Researcher: The target is a lipocalin-like domain-containing protein from Pedobacter, possibly just one domain of it.

Target sequence: MAFVALLFIACNGISQNNITGTYVNHASSEFSVADDTLIVEHDKDHNYLIHRTTKFQVIDEAGKKGRPQHETEEWKAVFDEGSQSMTENRKGRIISFDLTKGILTLENSTYQRIN

Starting nanobody, numbered sequentially rather than by an antibody scheme: QVQLVESGGGLVQAGDSLRLSCAASGRTSSIELMAWFRQAPGKEREFVAAIGWGDGTTYYADSVRGRFTISKDNAKNTVNLRMNSLKSEDTAIYYCAASDRPLGYLFGFPDRYDYWGQGTQVTVSS

Predicted starting complex, target first:
């Protein structure tokens, strides 16, 4: 029996599913509207892969949206459990998580978890 | 690594002009785009103007078009924002930003920029 209690105590501190998932943000500027998706995937140890897809439409001077376009980025990041945040390796971008609200914050932009 | 330092902010009267400068240092050869953003208390950081580092193409928010002029001096690695006909609505912290990529039509989104200055306060009183 002691296994289940001890294992959950030891294993629950290292759950890989706490922050993985798909996080979305919708934003607009005078020049475009964008739907931004961050897929957070565990790699190994405290290393994570983040797949960013931005789908956007240019806004013309009459306010009409153009054809949908997209861009992708691939990031590597290191997660720190104490701060509940990641540091992205190439640019040092800070990504923080509020797991109780299902929110990812990239710098000052918030993304809502959808799965 | 690029460092950006803004200067030129201050307290002015409505109708006055101000010139902001942003000095870039470090590994500046990678810069493709520089921009100014601003943030008023209680508001989100908003795009003001941008300039392509190579071709000099300029972009302006509608709220500042015709009043503000962005320019660059490649020899000094600086970008400037001349602000004419200032209004109380222009009161904000002004931030310089730079990107290693041209960004296309995503240049209005702050989270796309790689480097940021610490900001300089502009206060316009009536």
């Amino acid at each position: 029996m002691a296994f289940v209690a001890l294992l959950f105590i030891a294993c629950n501190g290292i759950s890989q599913n706490n922050i993985t998932g798909t996080y979305v943000n919708h934003a607009s500027s005078e020049f475009s509207v964008a739907d931004d998706t961050l897929i957070v995937e565990h790699d190994k140890d405290h290393n994570y892969l983040i797949h960013r897809t931005t789908k956007f439409q240019v806004i013309d001077e009459a306010g009409k949206k153009g054809r949908p376009q997209h861009e992708t980025e691939e990031w590597k990041a290191v997660f720190d459990e104490g701060s509940q945040s990641m540091t992205e390796n190439r640019k040092g971008r800070i990504i923080s998580f509020d797991l109780t609200k299902g929110i990812l914050t990239l710098e000052n932009s918030t993304y809502q978890r959808i799965n | 690594q690029v460092q950006l330092v803004e200067s030129g902010g201050g307290l002015v009267q409505a109708g006055d002009s101000l010139r902001l400068s942003c000095a870039a240092s470090g590994r500046t050869s990678s810069i493709e785009l520089m921009a100014w953003f601003r943030q008023a208390p209680g508001k989100e950081r908003e795009f003001v103007a941008a300039i392509g580092w190579g071709d000099g193409t300029t972009y302006y928010a509608d709220s500042v078009r015709g009043r503000f002029t962005i320019s660059k001096d490649n020899a000094k690695n600086t970008v400037n924002l001349r602000m004419n006909s200032l209004k109380s609505e222009d009161t904000a912290i002004y931030y310089c930003a730079a990107s290693d990529r041209p960004l296309g039509y995503l240049f209005g989104f702050p989270d796309r920029y790689d480097y940021w200055g610490q900001g300089t306060q502009v206060t316009v009183s009536s």

Modeller: All structures and binding effects here are computed, not measured.

Researcher: What does Tyr105→Gly in the binder's CDR3 do?

Modeller: Predicted binding is stronger, and this mutant becomes the parent. Tyr105 packs against target Val58 and makes a backbone hydrogen bond to target Ser32. Glycine keeps the bond and gives up the packing, so the loop may sit more comfortably without a side chain here.

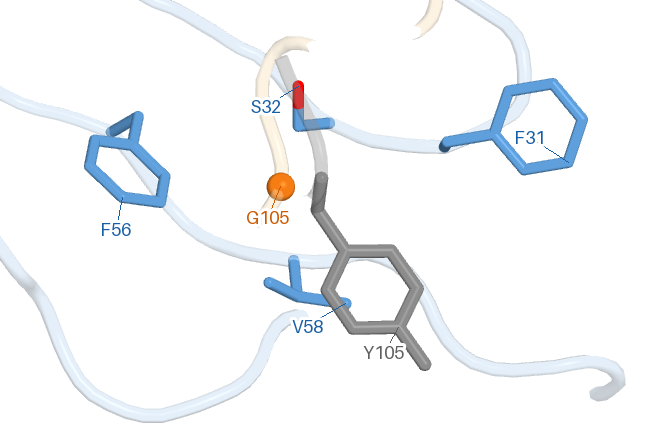
Tyr105→Gly near target Phe31, Ser32, Phe56 and Val58, with the old side chain gray, the new one orange and target residues blue. Dashes in these pictures mark polar contacts in a single prediction; the text follows the consensus of the predictions, so the two can differ.

Researcher: And Leu106→Arg, next door?

Modeller: It is predicted to impair binding severely. Leu106 rests on target Thr54 and Phe56, whereas the arginine mutant has no reliable placement on the target. In this parent, a long, charged side chain seems a poor replacement for that nonpolar contact.

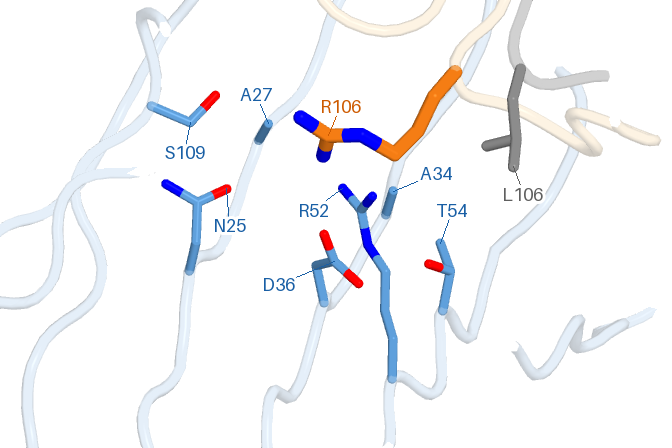
Leu106→Arg with target Asn25, Ala27, Ala34, Asp36, Arg52, Thr54 and Ser109.

Researcher: How does Arg112→Phe fare?

Modeller: Predicted binding is weaker. Binder Arg112 forms a salt bridge with target Asp36 and a hydrogen bond to target Thr54, though it lies near the like charge of target Arg52. Phenylalanine still packs against Arg52 and Thr54 but makes neither polar bond, which probably explains the loss.

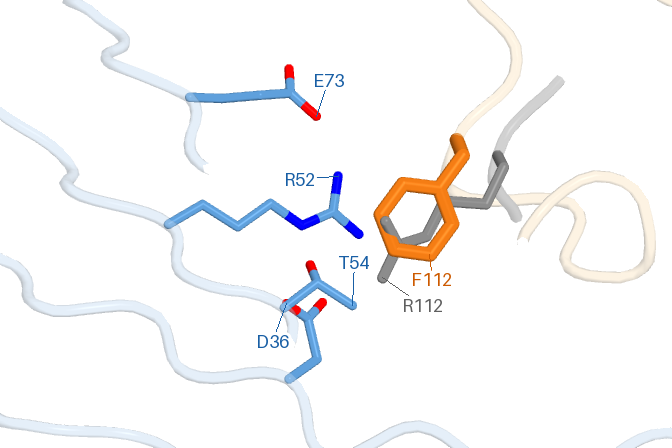
Arg112→Phe with target Asp36, Arg52, Thr54 and Glu73.

Researcher: What about Phe107→Ile together with Phe109→Asn?

Modeller: The pair makes predicted binding much weaker, with no dependable bound arrangement. In the parent, Phe107 meets target Phe31, and Phe109 covers target Ala27, Ser28, Ser29 and Ala34. Small residues like those leave room for a broad ring. Losing both rings probably removes too much packing, but their shares can't be separated.

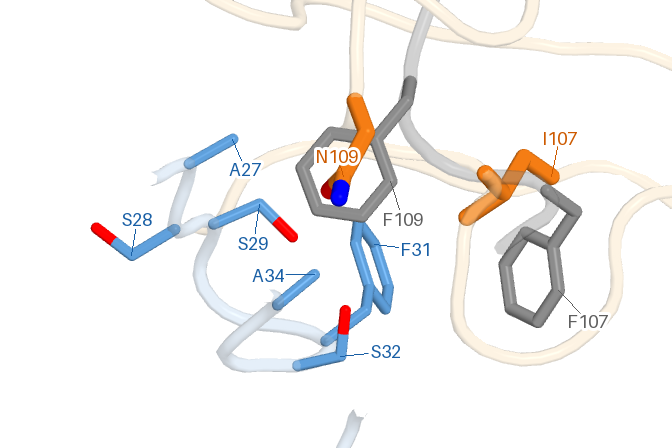
Phe107→Ile and Phe109→Asn with target Ala27, Ser28, Ser29, Phe31, Ser32 and Ala34.

Researcher: And Phe109→Tyr?

Modeller: Predicted binding is essentially unchanged, so the parent stays. Tyrosine covers the same patch and adds hydrogen bonds to target Ser32, including its backbone. Those may only repay the cost of taking a hydroxyl out of water.

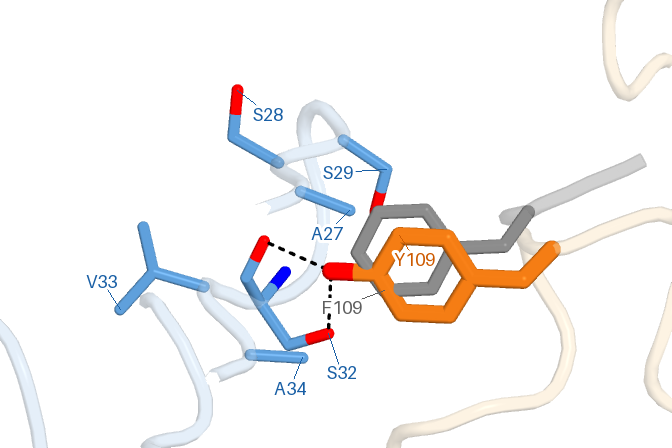
Phe109→Tyr with target Ala27, Ser28, Ser29, Ser32, Val33 and Ala34.

Researcher: What happens with Gly104→Leu plus Leu106→Arg?

Modeller: Predicted binding is far weaker, and the complex is too uncertain to read contacts from. Binder Gly104 has no steady contact to lose, while Leu106 has its packing on target Thr54 and Phe56. Arg106 alone does similar damage, and Leu104 does not rescue it.

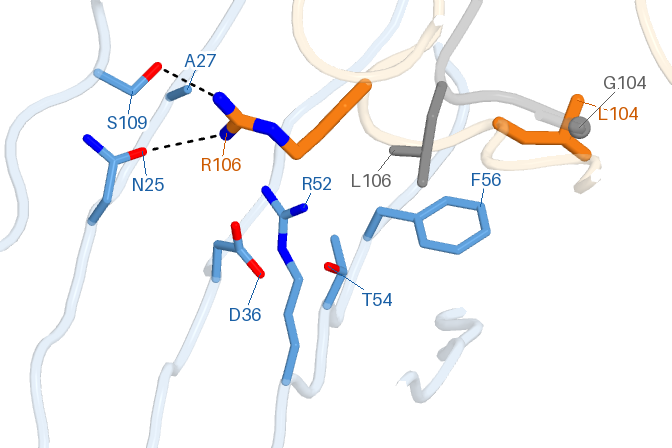
Gly104→Leu and Leu106→Arg with target Asn25, Ala27, Asp36, Arg52, Thr54, Phe56 and Ser109.

Researcher: And Gly104→Leu by itself?

Modeller: It makes little difference to predicted binding and is not kept. Leucine reaches target Phe56, which glycine does not, so there seems to be room here but little to gain.

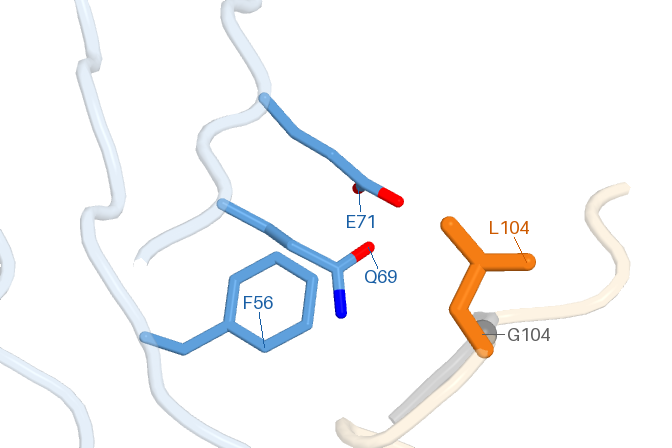
Gly104→Leu with target Phe56, Gln69 and Glu71.

Researcher: What does Gly105→Asp do?

Modeller: This substitution is predicted to impair binding greatly. Aspartate keeps the backbone bond to target Ser32 but sets a charge against nonpolar target Val58, a likely penalty. Farther along the loop, binder Asp111 loses its hydrogen bond to target Ser109 and sits close to the like-charged target Asp36.

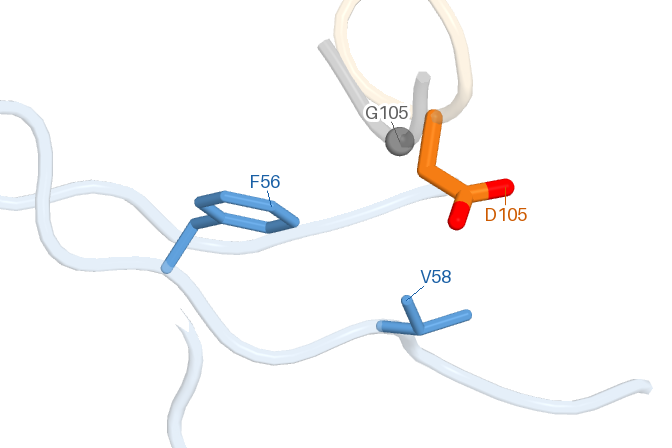
Gly105→Asp with target Phe56 and Val58.

Researcher: How about Gly105→Tyr with Phe109→Arg?

Modeller: Predicted binding is much weaker, and no trustworthy complex emerges. Tyr105 merely restores the starting residue, so Arg109 is the only difference from the starting design, which does dock. Arginine is probably ill suited to the uncharged alanine and serine patch that Phe109 covers.

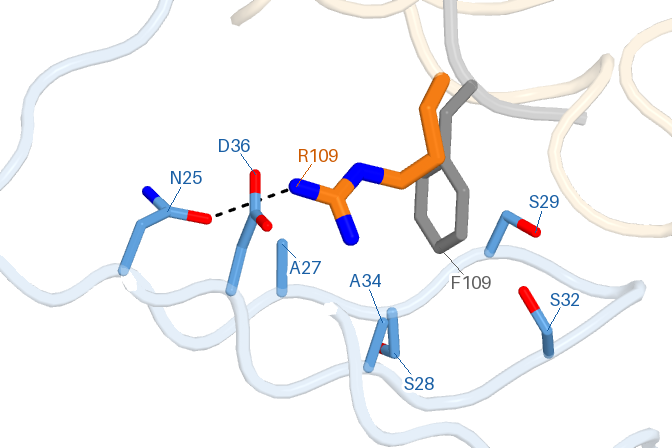
Phe109→Arg with target Asn25, Ala27, Ser28, Ser29, Ser32, Ala34 and Asp36.

Researcher: And Arg112→Glu?

Modeller: The charge reversal is predicted to impair binding heavily, leaving the binder's position uncertain. Glutamate might seem a match for target Arg52, but it forfeits the salt bridge to target Asp36. It would also put a second acid beside binder Asp111, where Asp36 could repel both.

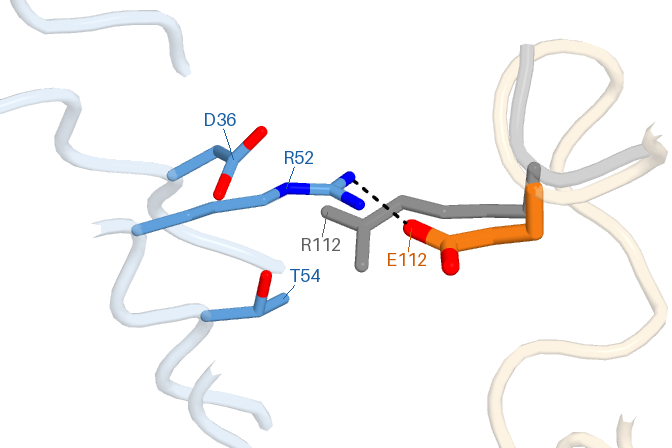
Arg112→Glu with target Asp36, Arg52 and Thr54.

Researcher: What about Gly105→Ser?

Modeller: Predicted binding is weaker. The backbone bond to target Ser32 survives, and serine touches target Val58. Binder Asp111 gains a hydrogen bond to target Tyr111 but again lies near target Asp36. Tyrosine, aspartate and serine all contact Val58 and all trail glycine, suggesting that the site prefers empty space or glycine's backbone freedom.

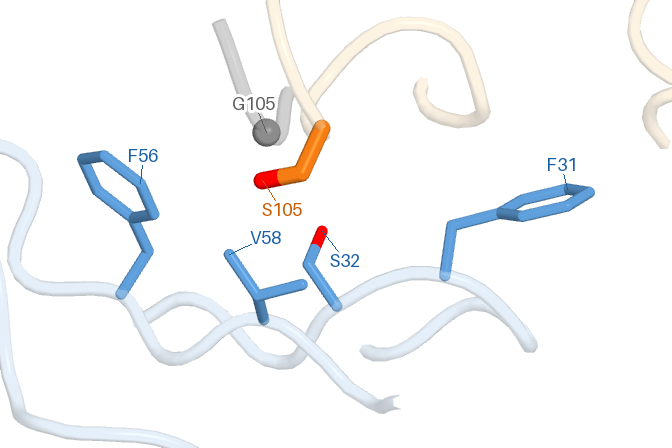
Gly105→Ser with target Phe31, Ser32, Phe56 and Val58.

Researcher: What comes of Asp111→Asn together with Arg112→Phe?

Modeller: Together they are predicted to improve binding, and both pass into the new parent. Binder Asp111 has a hydrogen bond to target Ser109. Asn111 makes backbone hydrogen bonds with target Arg52 and Ser109, bonds to target Tyr111, and packs against the latter two. Phe112 lies across target Asp36, Arg52 and Thr54, and binder framework Arg45 now touches target Asn108.

Since Phe112 alone is unfavorable, Asn111 makes the difference in its company, though it is untested separately. Perhaps once Arg112 is gone, an acid at 111 is poorly balanced near target Asp36, while a neutral amide can bond without repulsion.

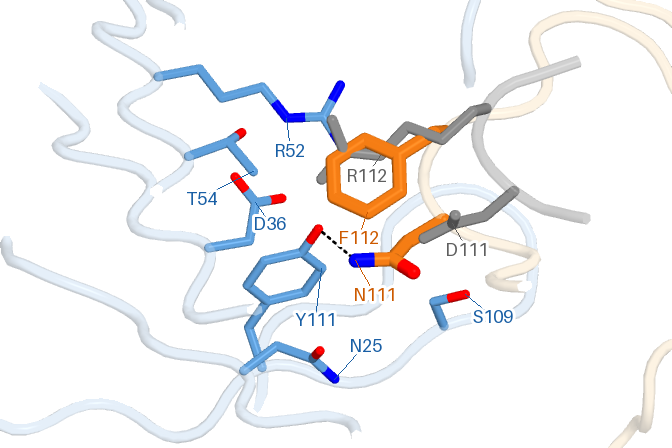
Asp111→Asn and Arg112→Phe with target Asn25, Asp36, Arg52, Thr54, Ser109 and Tyr111.

Researcher: And Leu106→Arg on this parent?

Modeller: Here predicted binding is stronger, and Arg106 is carried forward. It trades leucine's contact with target Thr54 for target Ala34, still packs on target Phe56, and forms a salt bridge with target Glu71. That apparently outweighs the lost backbone bonds from binder Asp62 to target Glu30 and from binder Gly105 to target Ser32. The parent on which this substitution fails differs only at 111 and 112, so removing Arg112 may make space, or relieve repulsion, for an arginine at 106.

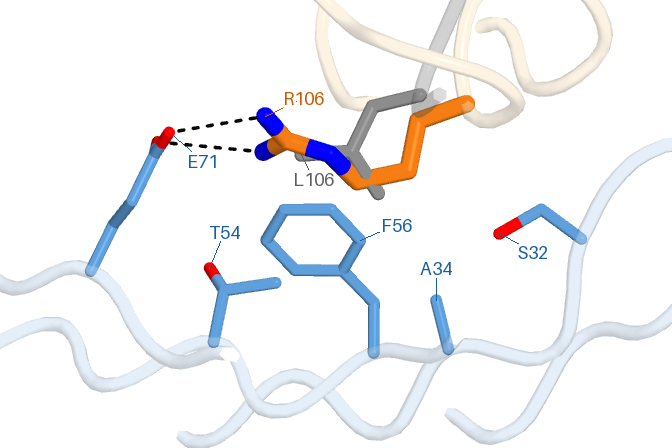
Leu106→Arg with target Ser32, Ala34, Thr54, Phe56 and Glu71.

Researcher: How do Gly105→Tyr and Tyr113→Trp fare together?

Modeller: They leave predicted binding much weaker. Gly105 only grazes the target, while Tyr105 regains the contacts with target Ser32 and Val58. However, binder Arg101 loses a salt bridge to target Glu71, and binder Phe112 and Tyr115 lose packing on target Ala34 and Lys91, respectively. Neither residue at 113 touches the target steadily. The result fits the preference for glycine at 105, but tryptophan may also disturb the loop.

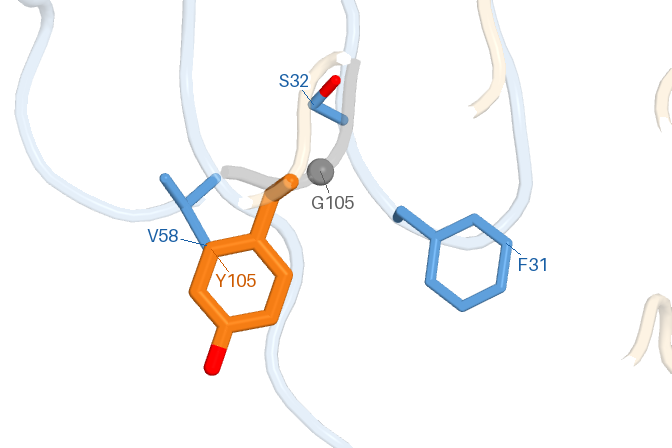
Gly105→Tyr with target Phe31, Ser32 and Val58.

Researcher: What does Gly104→Leu do in this background?

Modeller: Predicted binding stays about level, and the parent is retained. Leucine again adds contact with target Phe56, and binder Gly105 recovers its bond to target Ser32. The contacts don't explain why this brings no gain.

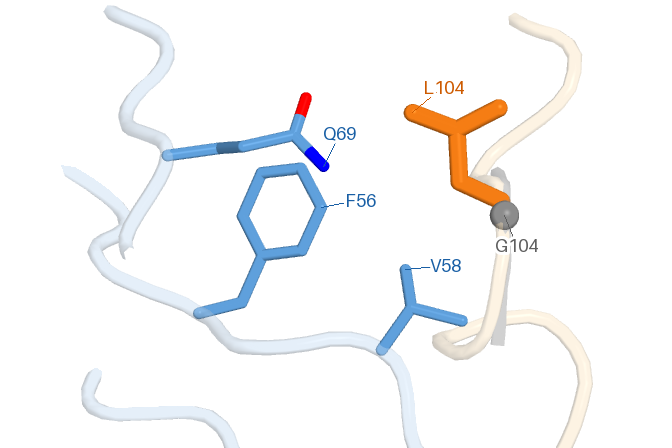
Gly104→Leu with target Phe56, Val58 and Gln69.

Researcher: And Phe109→Tyr with Tyr113→Trp?

Modeller: The combination is predicted to impair binding sharply, with no credible docking to show what becomes of the Phe109 patch. Tyr109 is tolerated on an earlier parent, and both Trp113 mutants do badly, so suspicion falls on tryptophan. It is never tested alone, however.

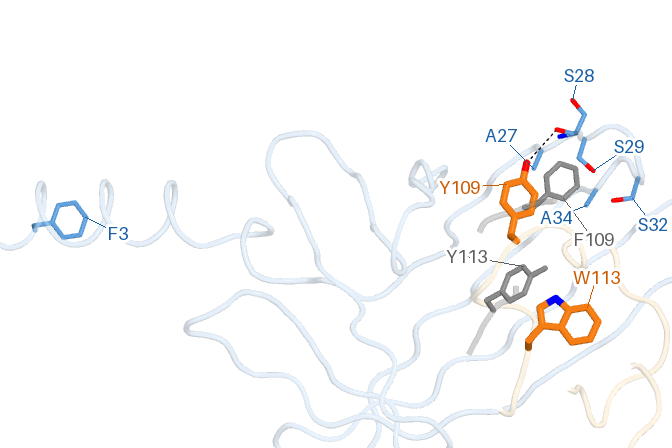
Phe109→Tyr and Tyr113→Trp with target Phe3, Ala27, Ser28, Ser29, Ser32 and Ala34.

Researcher: Which design is best overall?

Modeller: The one carrying Tyr105→Gly, Leu106→Arg, Asp111→Asn and Arg112→Phe. Its predicted binding is much stronger than the starting nanobody's, and its interface is modelled with confidence.

Final sequence: QVQLVESGGGLVQAGDSLRLSCAASGRTSSIELMAWFRQAPGKEREFVAAIGWGDGTTYYADSVRGRFTISKDNAKNTVNLRMNSLKSEDTAIYYCAASDRPLGGRFGFPNFYDYWGQGTQVTVSS

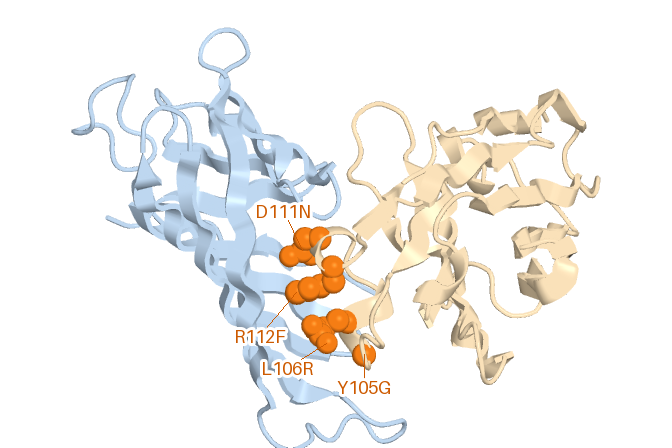
The whole final complex, with the target pale blue, the binder pale orange and the side chains that differ from the start as orange spheres.

Researcher: So what does this target want from a binder?

Modeller: The predictions favor a CDR3 that spreads over the target's strands. They favor an aromatic ring at binder 109, on the small residues from target Ala27 to Ala34, and glycine at binder 105. Neutral Asn111 by target Ser109 and Tyr111 works with Phe112 over target Asp36, Arg52 and Thr54. With that pair in place, Arg106 is preferred, spanning target Phe56 and Glu71.

The best design also keeps Phe107 and framework Phe47 against target Phe31, Arg101 paired with target Glu71 and Glu73, and Asp100 and Asp114 at the target's basic Lys91 and Arg93, though none of these is tested singly.

The predictions argue against side chains at binder 105, arginine at 109, glutamate at 112, installing Arg106 or Phe112 without their supporting substitutions and, less certainly, tryptophan at 113. Added contacts, as with Leu104 or Tyr109, do not by themselves make predicted binding stronger.